Interviewer: The target is a glutaredoxin domain-containing protein from Ranunculales.

Target sequence: MKCPPGGENSVVIYTTTLRGIRKTFEECNVVRSVIESHDIRVIERDISMDSGYREELRLLMGKKEVRLPLVFVKGRLIGGSDEVVKLEEEGKLDTLFVDIPNSVALFAVNQHNLILLTF

Starting minibinder sequence: NELSEEEIELLEEIEEFMDELFKIPKKGNGDEQKDIIHLLKMLAKAIKKGDFDDAEFILQLLKEILEDYKDDPVYAKQYKEAKKLLKKLEKQ

Computed backbone of the complex, before any changes:
């Protein structure tokens, strides 16, 4: 079972920040907005700036077509913006996010253990 | 270290692509041209490394930028050239 590195306990999204890829950039913004509304741990990997993230994503997808954005929840491929929006409309994203730490919970850990911020 | 004839041809076509791009007047604040130049530099780097899977991925991003402009006579040539480059990369 393939999992984004470090993504076993989080949402990992593969995105672009290139504004000139207009439809894709807008779909990435939709995914960001929906997932951020749930206040959970999200790791974003910008494939436009890092060949390592591009290679990582190709390995995760194998022979599947790679169309951004791509969302993984605890190592499970959910899909792109259409799939995320559908799950949100059906009220199913909360079920997928069970046991993922809140971003507030990560802040509270950082308040009590500053060393976690330095690595 | 030693590039194949096909790799040299691809790099020359990328250079011509960039030269043609600089002849086009900027549109808006230039985000599209900036992103195209960035992607072309990444594409050239991937080809020099022999990483044709990465090169194909980068070229798909370039095509997506140019898709919004495929009917714009200012950018139609660049869109056509990007499609030609993708087909050549698929042979690799």
């Amino acid at each position: 079972m393939k999992c984004p590195p470090g993504g076993e306990n989080s949402v990992v999204i593969y995105t672009t920040t290139l504004r000139g890829i207009r439809k894709t950039f807008e779909e990435c913004n939709v995914v960001r907005s929906v997932i951020e509304s749930h206040d959970i741990r999200v790791i974003e990997r910008d494939i436009s700036m890092d060949s390592g993230y591009r290679e990582e994503l190709r390995l995760l997808m194998g022979k599947k077509e790679v169309r951004l954005p791509l969302v993984f929840v605890k190592g499970r491929l959910i899909g792109g913006s259409d799939e995320v929006v559908k799950l949100e409309e059906e009220g199913k994203l909360d079920t997928l996010f069970v046991d993922i730490p809140n971003s507030v919970a990560l802040f509270a850990v950082n308040q009590h253990n500053l060393i976690l911020l330095t690595f | 270290n030693e590039l194949s004839e096909e790799e040299i041809e691809l790099l020359e076509e990328i250079e011509e692509f960039m030269d043609e791009l600089f002849k086009i007047p900027k549109k808006g604040n230039g985000d599209e041209q900036k992103d195209i130049i960035h992607l072309l530099k990444m594409l050239a780097k991937a080809i020099k490394k022999g990483d044709f899977d990465d090169a194909e991925f980068i070229l798909q991003l370039l095509k997506e930028i140019l898709e919004d402009y495929k009917d714009d006579p200012v950018y139609a040539k660049q869109y056509k050239e990007a499609k030609k480059l993708l087909k050549k990369l698929e042979k690799q």

Designer: All the structures and effects discussed here are model predictions, untested by experiment.

Interviewer: What does D35Q/I65K do to the binder?

Designer: Predicted affinity is far lower. In the parent sequence, D35 on helix 2 rests against target L18 and hydrogen-bonds to the backbone of target R19 and G20, while I65 on helix 3 meets target I21. The mutant cannot be placed reliably on the target, and either substitution could be responsible.

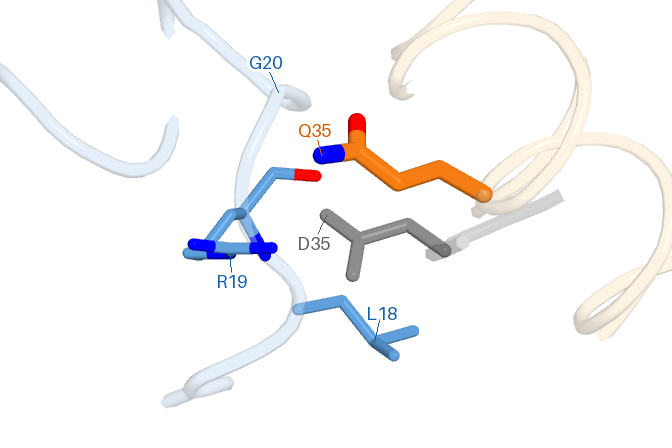
D35Q near target L18, R19 and G20, with the old side chain gray, the new one orange and target residues blue. These views use one predicted model apiece and draw its polar contacts as dashes; a bond that most other predictions lack is treated as absent in the text.

Interviewer: How about L39M/I58A?

Designer: It is a poorer predicted binder. Binder L39 normally lies against target L18, and binder I58 against target R54. Alanine offers much less packing surface and methionine is more flexible than leucine, but with no dependable binding pose, these are only possible explanations.

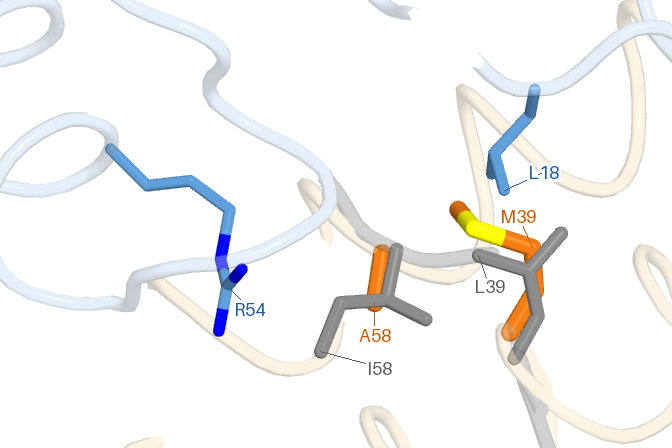
L39M/I58A with target L18 and R54.

Interviewer: And M42E?

Designer: The modelled interaction gets stronger. The methionine on helix 2 only grazes target S48 and R54, whereas glutamate forms a salt bridge with that arginine. Binder H38 also gains packing against target M49. Charge complementarity is the likely benefit, and this mutant becomes the parent sequence.

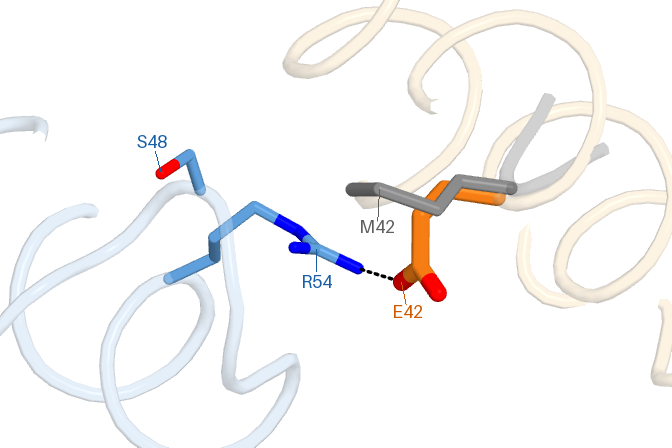
M42E beside target S48 and R54.

Interviewer: What happens with F57Y/Y69F?

Designer: Predicted affinity is about the same, so the parent sequence stays. Binder Y57 still packs against target R54 and V66, and trades packing on R58 for a hydrogen bond to the V66 backbone. Binder loop position 69 goes from marginal contact to nothing steady. Elsewhere, gains such as a salt bridge from binder D53 to target K64 may offset losses such as binder L61 leaving target I47.

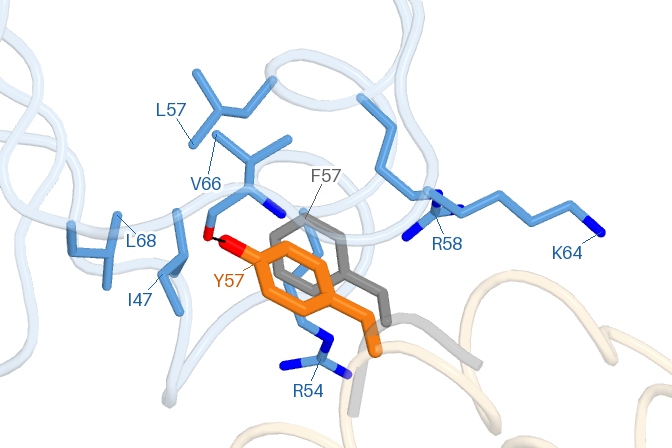
F57Y among target residues including R54, R58 and V66.

Interviewer: What about D35N?

Designer: It is predicted to be very damaging. Asparagine keeps the packing against target L18 but loses the hydrogen bonds to the R19 and G20 backbone. Since the side chains are nearly the same size, the likely difference is that a charged carboxylate accepts bonds from backbone NH groups better than a neutral amide does.

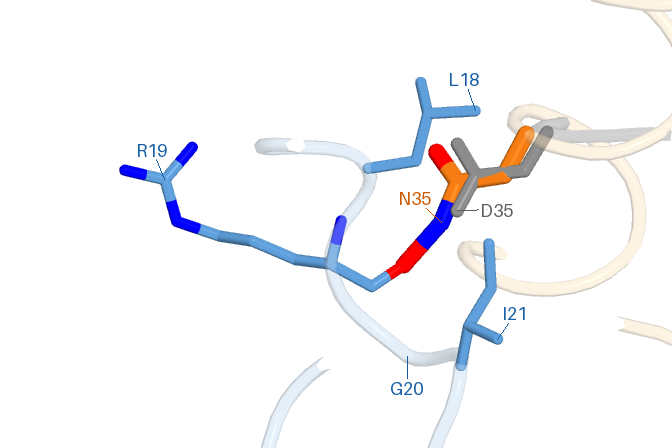
D35N at the target loop from L18 to I21.

Interviewer: And D35M, at the same position?

Designer: This is expected to be a much weaker binder too. Methionine touches target L18, G20 and I21 but makes no backbone hydrogen bond, and binder D68 loses its bond to the target K23 backbone. Broader packing apparently cannot replace polar anchoring to this loop.

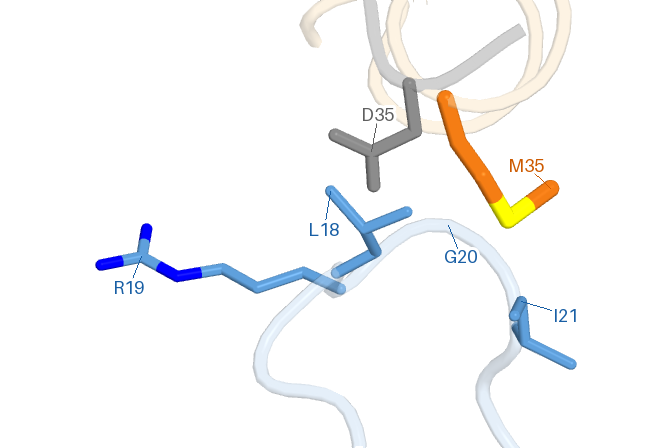
D35M with target L18, R19, G20 and I21.

Interviewer: How does E64L fare?

Designer: It is predicted to be tolerated, without a gain, and is not kept. In the current parent sequence, E64 on helix 3 forms a salt bridge with target R67. Leucine packs against target I21 instead, so a hydrophobic contact may compensate for the lost charge pair.

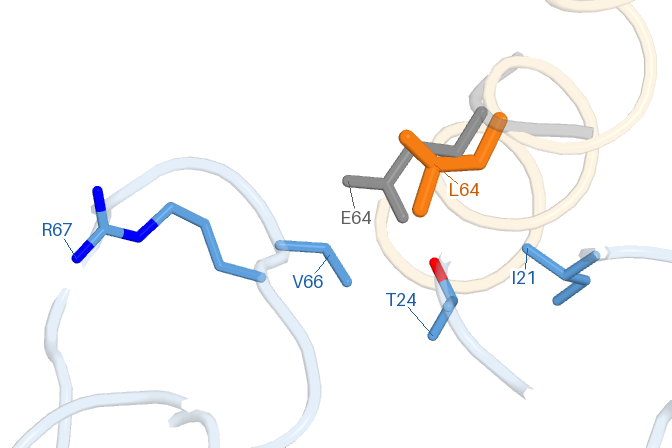
E64L near target I21, T24, V66 and R67.

Interviewer: What does K49M/E64Q do?

Designer: The modelled interaction is essentially unchanged. Binder position 49, on helix 2, loses only a glancing contact with target S51. Binder Q64 gives up the salt bridge but packs against target R67 and hydrogen-bonds to the backbone of V66 and L68, while binder E67 takes over the pairing with target R67. Position 64 seems to accommodate quite different chemistries.

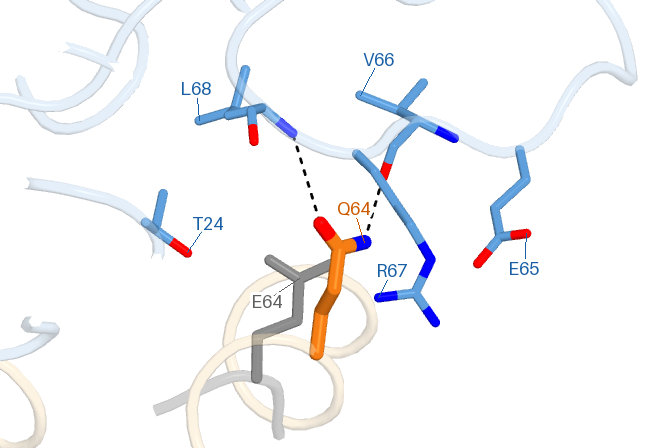
E64Q with target residues including V66, R67 and L68.

Interviewer: And E42K/I65V?

Designer: Predicted affinity is much lower, and no reliable pose emerges. Lysine puts a positive charge where binder E42 pairs with target R54, plausibly turning attraction into repulsion. Valine also shortens the side chain that meets target I21, so the loss cannot be assigned to the charge reversal alone.

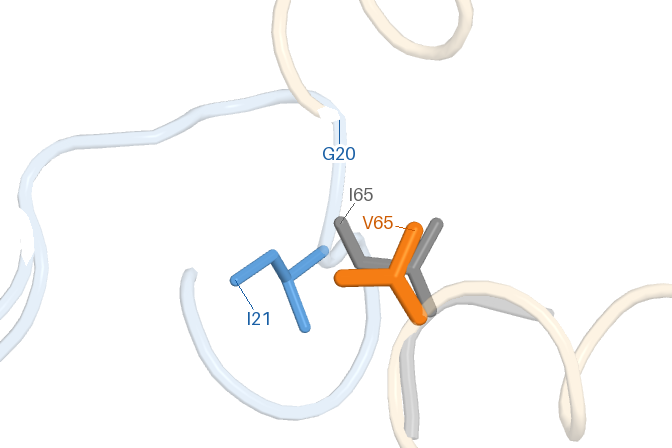
I65V near target G20 and I21, with the mutant laid onto the earlier design's pose.

Interviewer: What comes of D31N/L61M?

Designer: It is expected to bind about as well as the parent sequence. Binder N31 on helix 2 packs against target R19, which the aspartate only brushes. On helix 3, M61 keeps target I47 and exchanges L68 for I21 and S48. The added contacts bring no clear advantage, and neither substitution is retained.

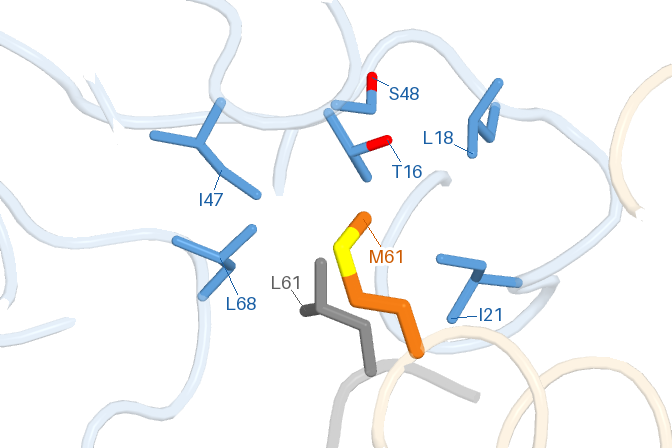
L61M among target residues including I21, I47, S48 and L68.

Interviewer: How about L39I?

Designer: Predicted affinity hardly moves. Isoleucine packs against target L18 as leucine does, which suggests that either branched hydrophobic side chain suits this spot. Binder D68 loses its hydrogen bond to the target K23 backbone, at no evident cost.

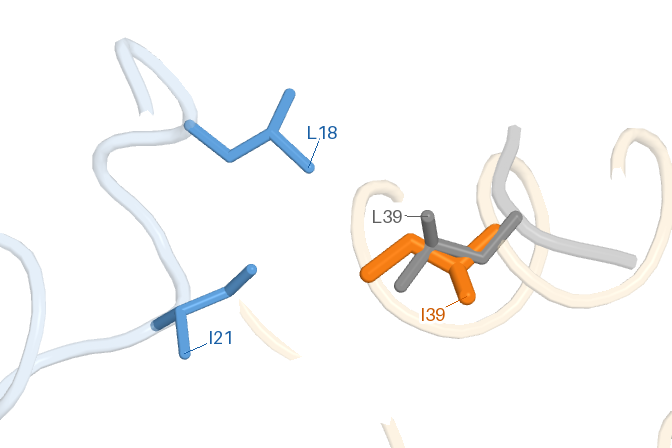
L39I beside target L18 and I21.

Interviewer: What is the result for Q60Y/I65G?

Designer: The pair is predicted to be advantageous and joins M42E in the parent sequence. Both sit on helix 3. Binder Q60 has no lasting contact, whereas the larger tyrosine reaches target E65 and V66. Glycine gives up most of the contact with target I21, which binder L39 now meets, and binder D53 gains a salt bridge with target K64. The aromatic ring may supply useful packing, but neither substitution is assessed alone.

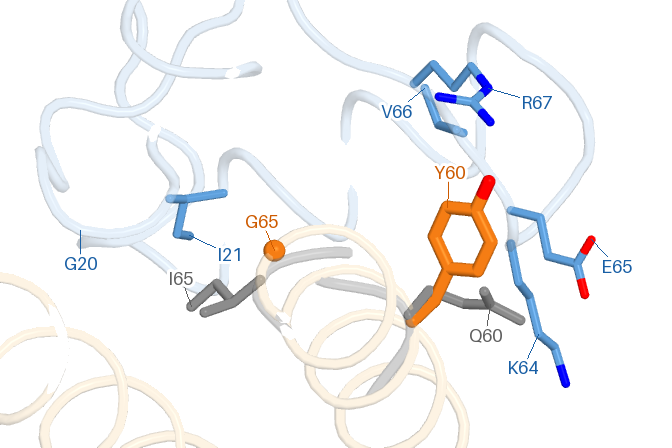
Q60Y/I65G with target residues including I21, E65 and V66.

Interviewer: And D54L?

Designer: The modelled interaction gets far weaker, with no trustworthy pose. Binder D54 on helix 3 forms salt bridges with both R54 and R58 on a target helix. Leucine cannot pair with either arginine, so this single substitution points to the aspartate as an important anchor.

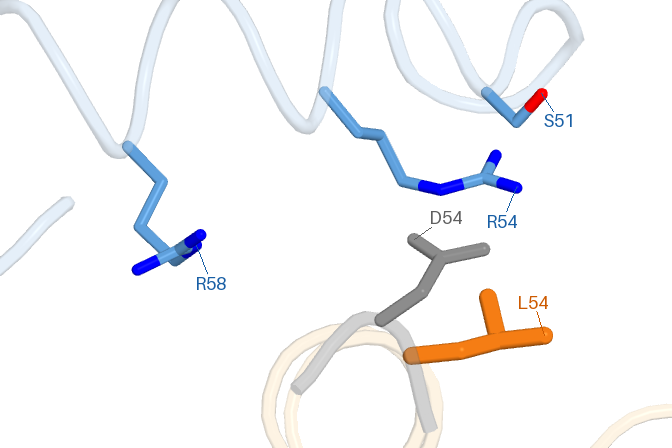
D54L near target S51, R54 and R58.

Interviewer: What does D68S do?

Designer: Predicted affinity stays about level. This binder loop residue only skims target K23, and serine makes no consistent contact. Elsewhere, binder D53 shifts from target K64 to R58 and binder F57 picks up target I47, with no net benefit.

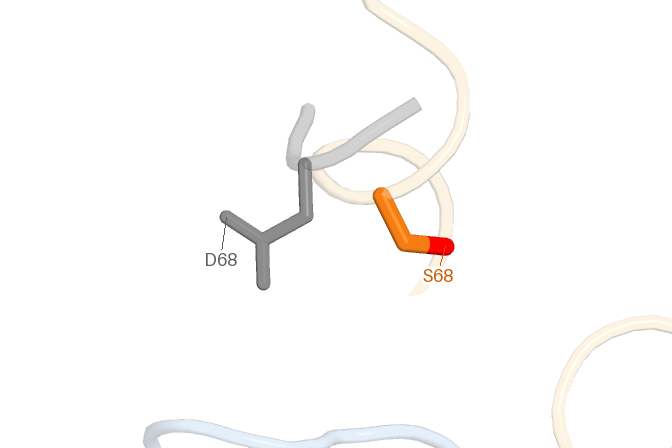
D68S with the old binder laid onto the new pose and no target residue close enough to be drawn.

Interviewer: And D68E?

Designer: It is a comparable predicted binder, so D68 stays. The longer glutamate reaches target R22, while binder H38 loses target M49 and binder L39 loses target I21, among other shifts. Together with the serine mutant, this suggests that position 68 contributes little.

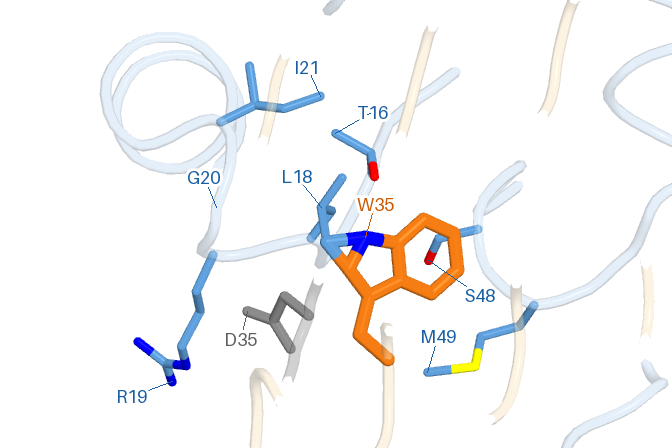
D35W among target residues including L18, R19 and G20.

Interviewer: What about D35W/D51W?

Designer: It is expected to be a far weaker binder, and it has no convincing placement. Tryptophan at binder position 35 removes the carboxylate that bonds to the target R19 and G20 backbone, and may crowd that loop. Binder D51, in a loop, only brushes target R58. The earlier single substitutions make position 35 the likelier culprit, though D51W may contribute.

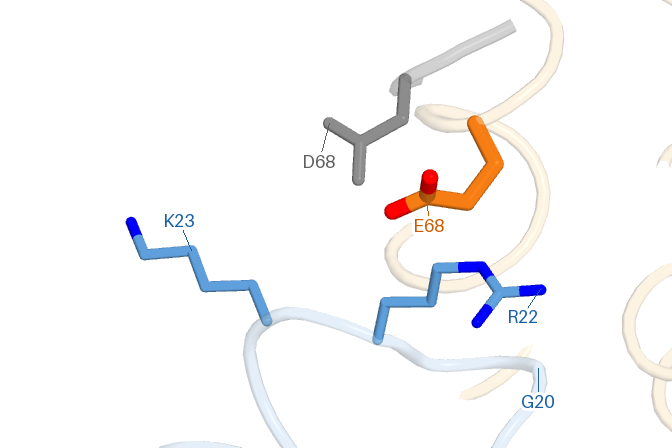
D68E near target G20, R22 and K23, with the old binder laid onto the new pose.

Interviewer: How does E56Q fare?

Designer: It is predicted to be tolerated but no better, and is not carried forward. On helix 3, glutamine keeps the packing against target K64 and adds packing and a hydrogen bond to target E65, which binder F57 now touches too. The contacts do not explain the lack of gain.

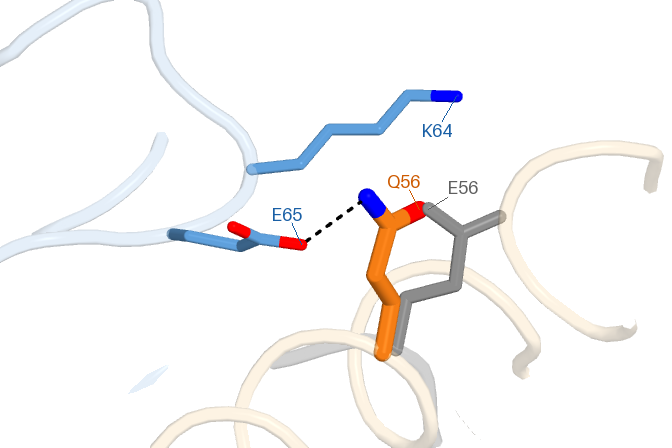
E56Q beside target K64 and E65.

Interviewer: And E42D/D53Q?

Designer: Predicted affinity is lower. Binder D42 keeps the negative charge but loses the salt bridge with target R54, probably because it is one carbon shorter. Binder Q53 loses the salt bridge with target K64 and rests against R58 instead. Both charge pairs disappear together, so their costs cannot be separated.

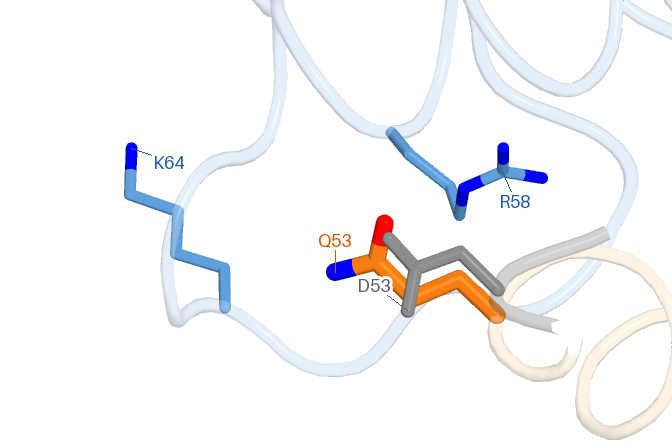
D53Q with target R58 and K64.

Interviewer: What happens with D35T/F57M?

Designer: It is a better predicted binder and becomes the parent sequence. Binder T35 loses the bond to target R19 but keeps the one to the G20 backbone, and adds I21 to its packing against L18 and G20. Its hydroxyl and methyl groups may combine anchoring with packing. Binder M57 stays against target R54 and R58 while exchanging V66 for L57, and binder E64 gains a hydrogen bond to target T24. Either substitution, or both, could account for the gain.

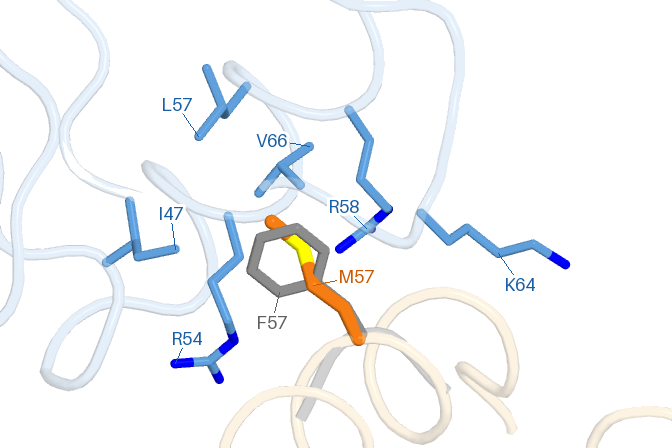
F57M among target residues including R54, L57, R58 and V66.

Interviewer: Which design is best overall?

Designer: The one carrying D35T/M42E/F57M/Q60Y/I65G. Its predicted affinity is far higher than that of the starting design, and its interface is modelled with confidence.

Final sequence: NELSEEEIELLEEIEEFMDELFKIPKKGNGDEQKTIIHLLKELAKAIKKGDFDDAEMILYLLKEGLEDYKDDPVYAKQYKEAKKLLKKLEKQ

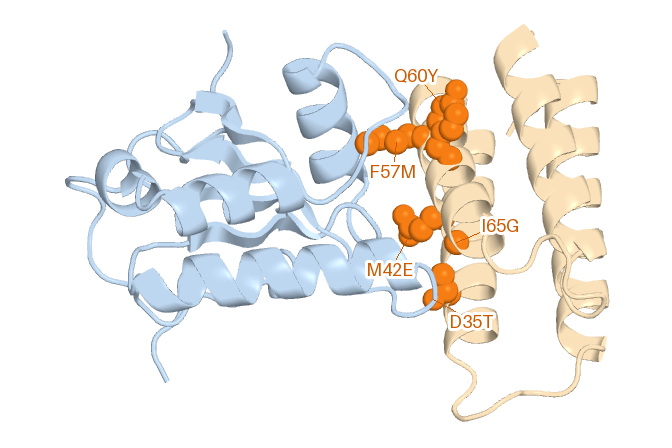
The whole final complex, with the target pale blue, the binder pale orange and side chains that differ from the start as orange spheres.

Interviewer: So what does this target want from a binder?

Designer: At the target loop from L18 to I21, the predictions favor a small residue at binder position 35 that hydrogen-bonds to the backbone: aspartate, or threonine alongside M57. Binder H38 and a branched hydrophobic residue at 39 pack against target L18. At target R54 and R58, they favor acids with enough reach, with binder E42 pairing with the first and D54 with both.

Around these anchors, binder M57 and I58 supply hydrophobic packing against the target helix, and binder L61 meets target I47. Binder D53 and E56 pair with target K64, and the aromatic Y60, introduced with G65, lies against target K64 and E65. Binder positions 64 and 68 tolerate variety, and extra contacts alone do not ensure higher predicted affinity.

The predictions argue against amides or large side chains at binder position 35 and against replacing the acid at 54 with leucine. Less directly, since the evidence comes from paired substitutions, they also discourage shortening or reversing the acid at 42 and trimming the side chain at 58.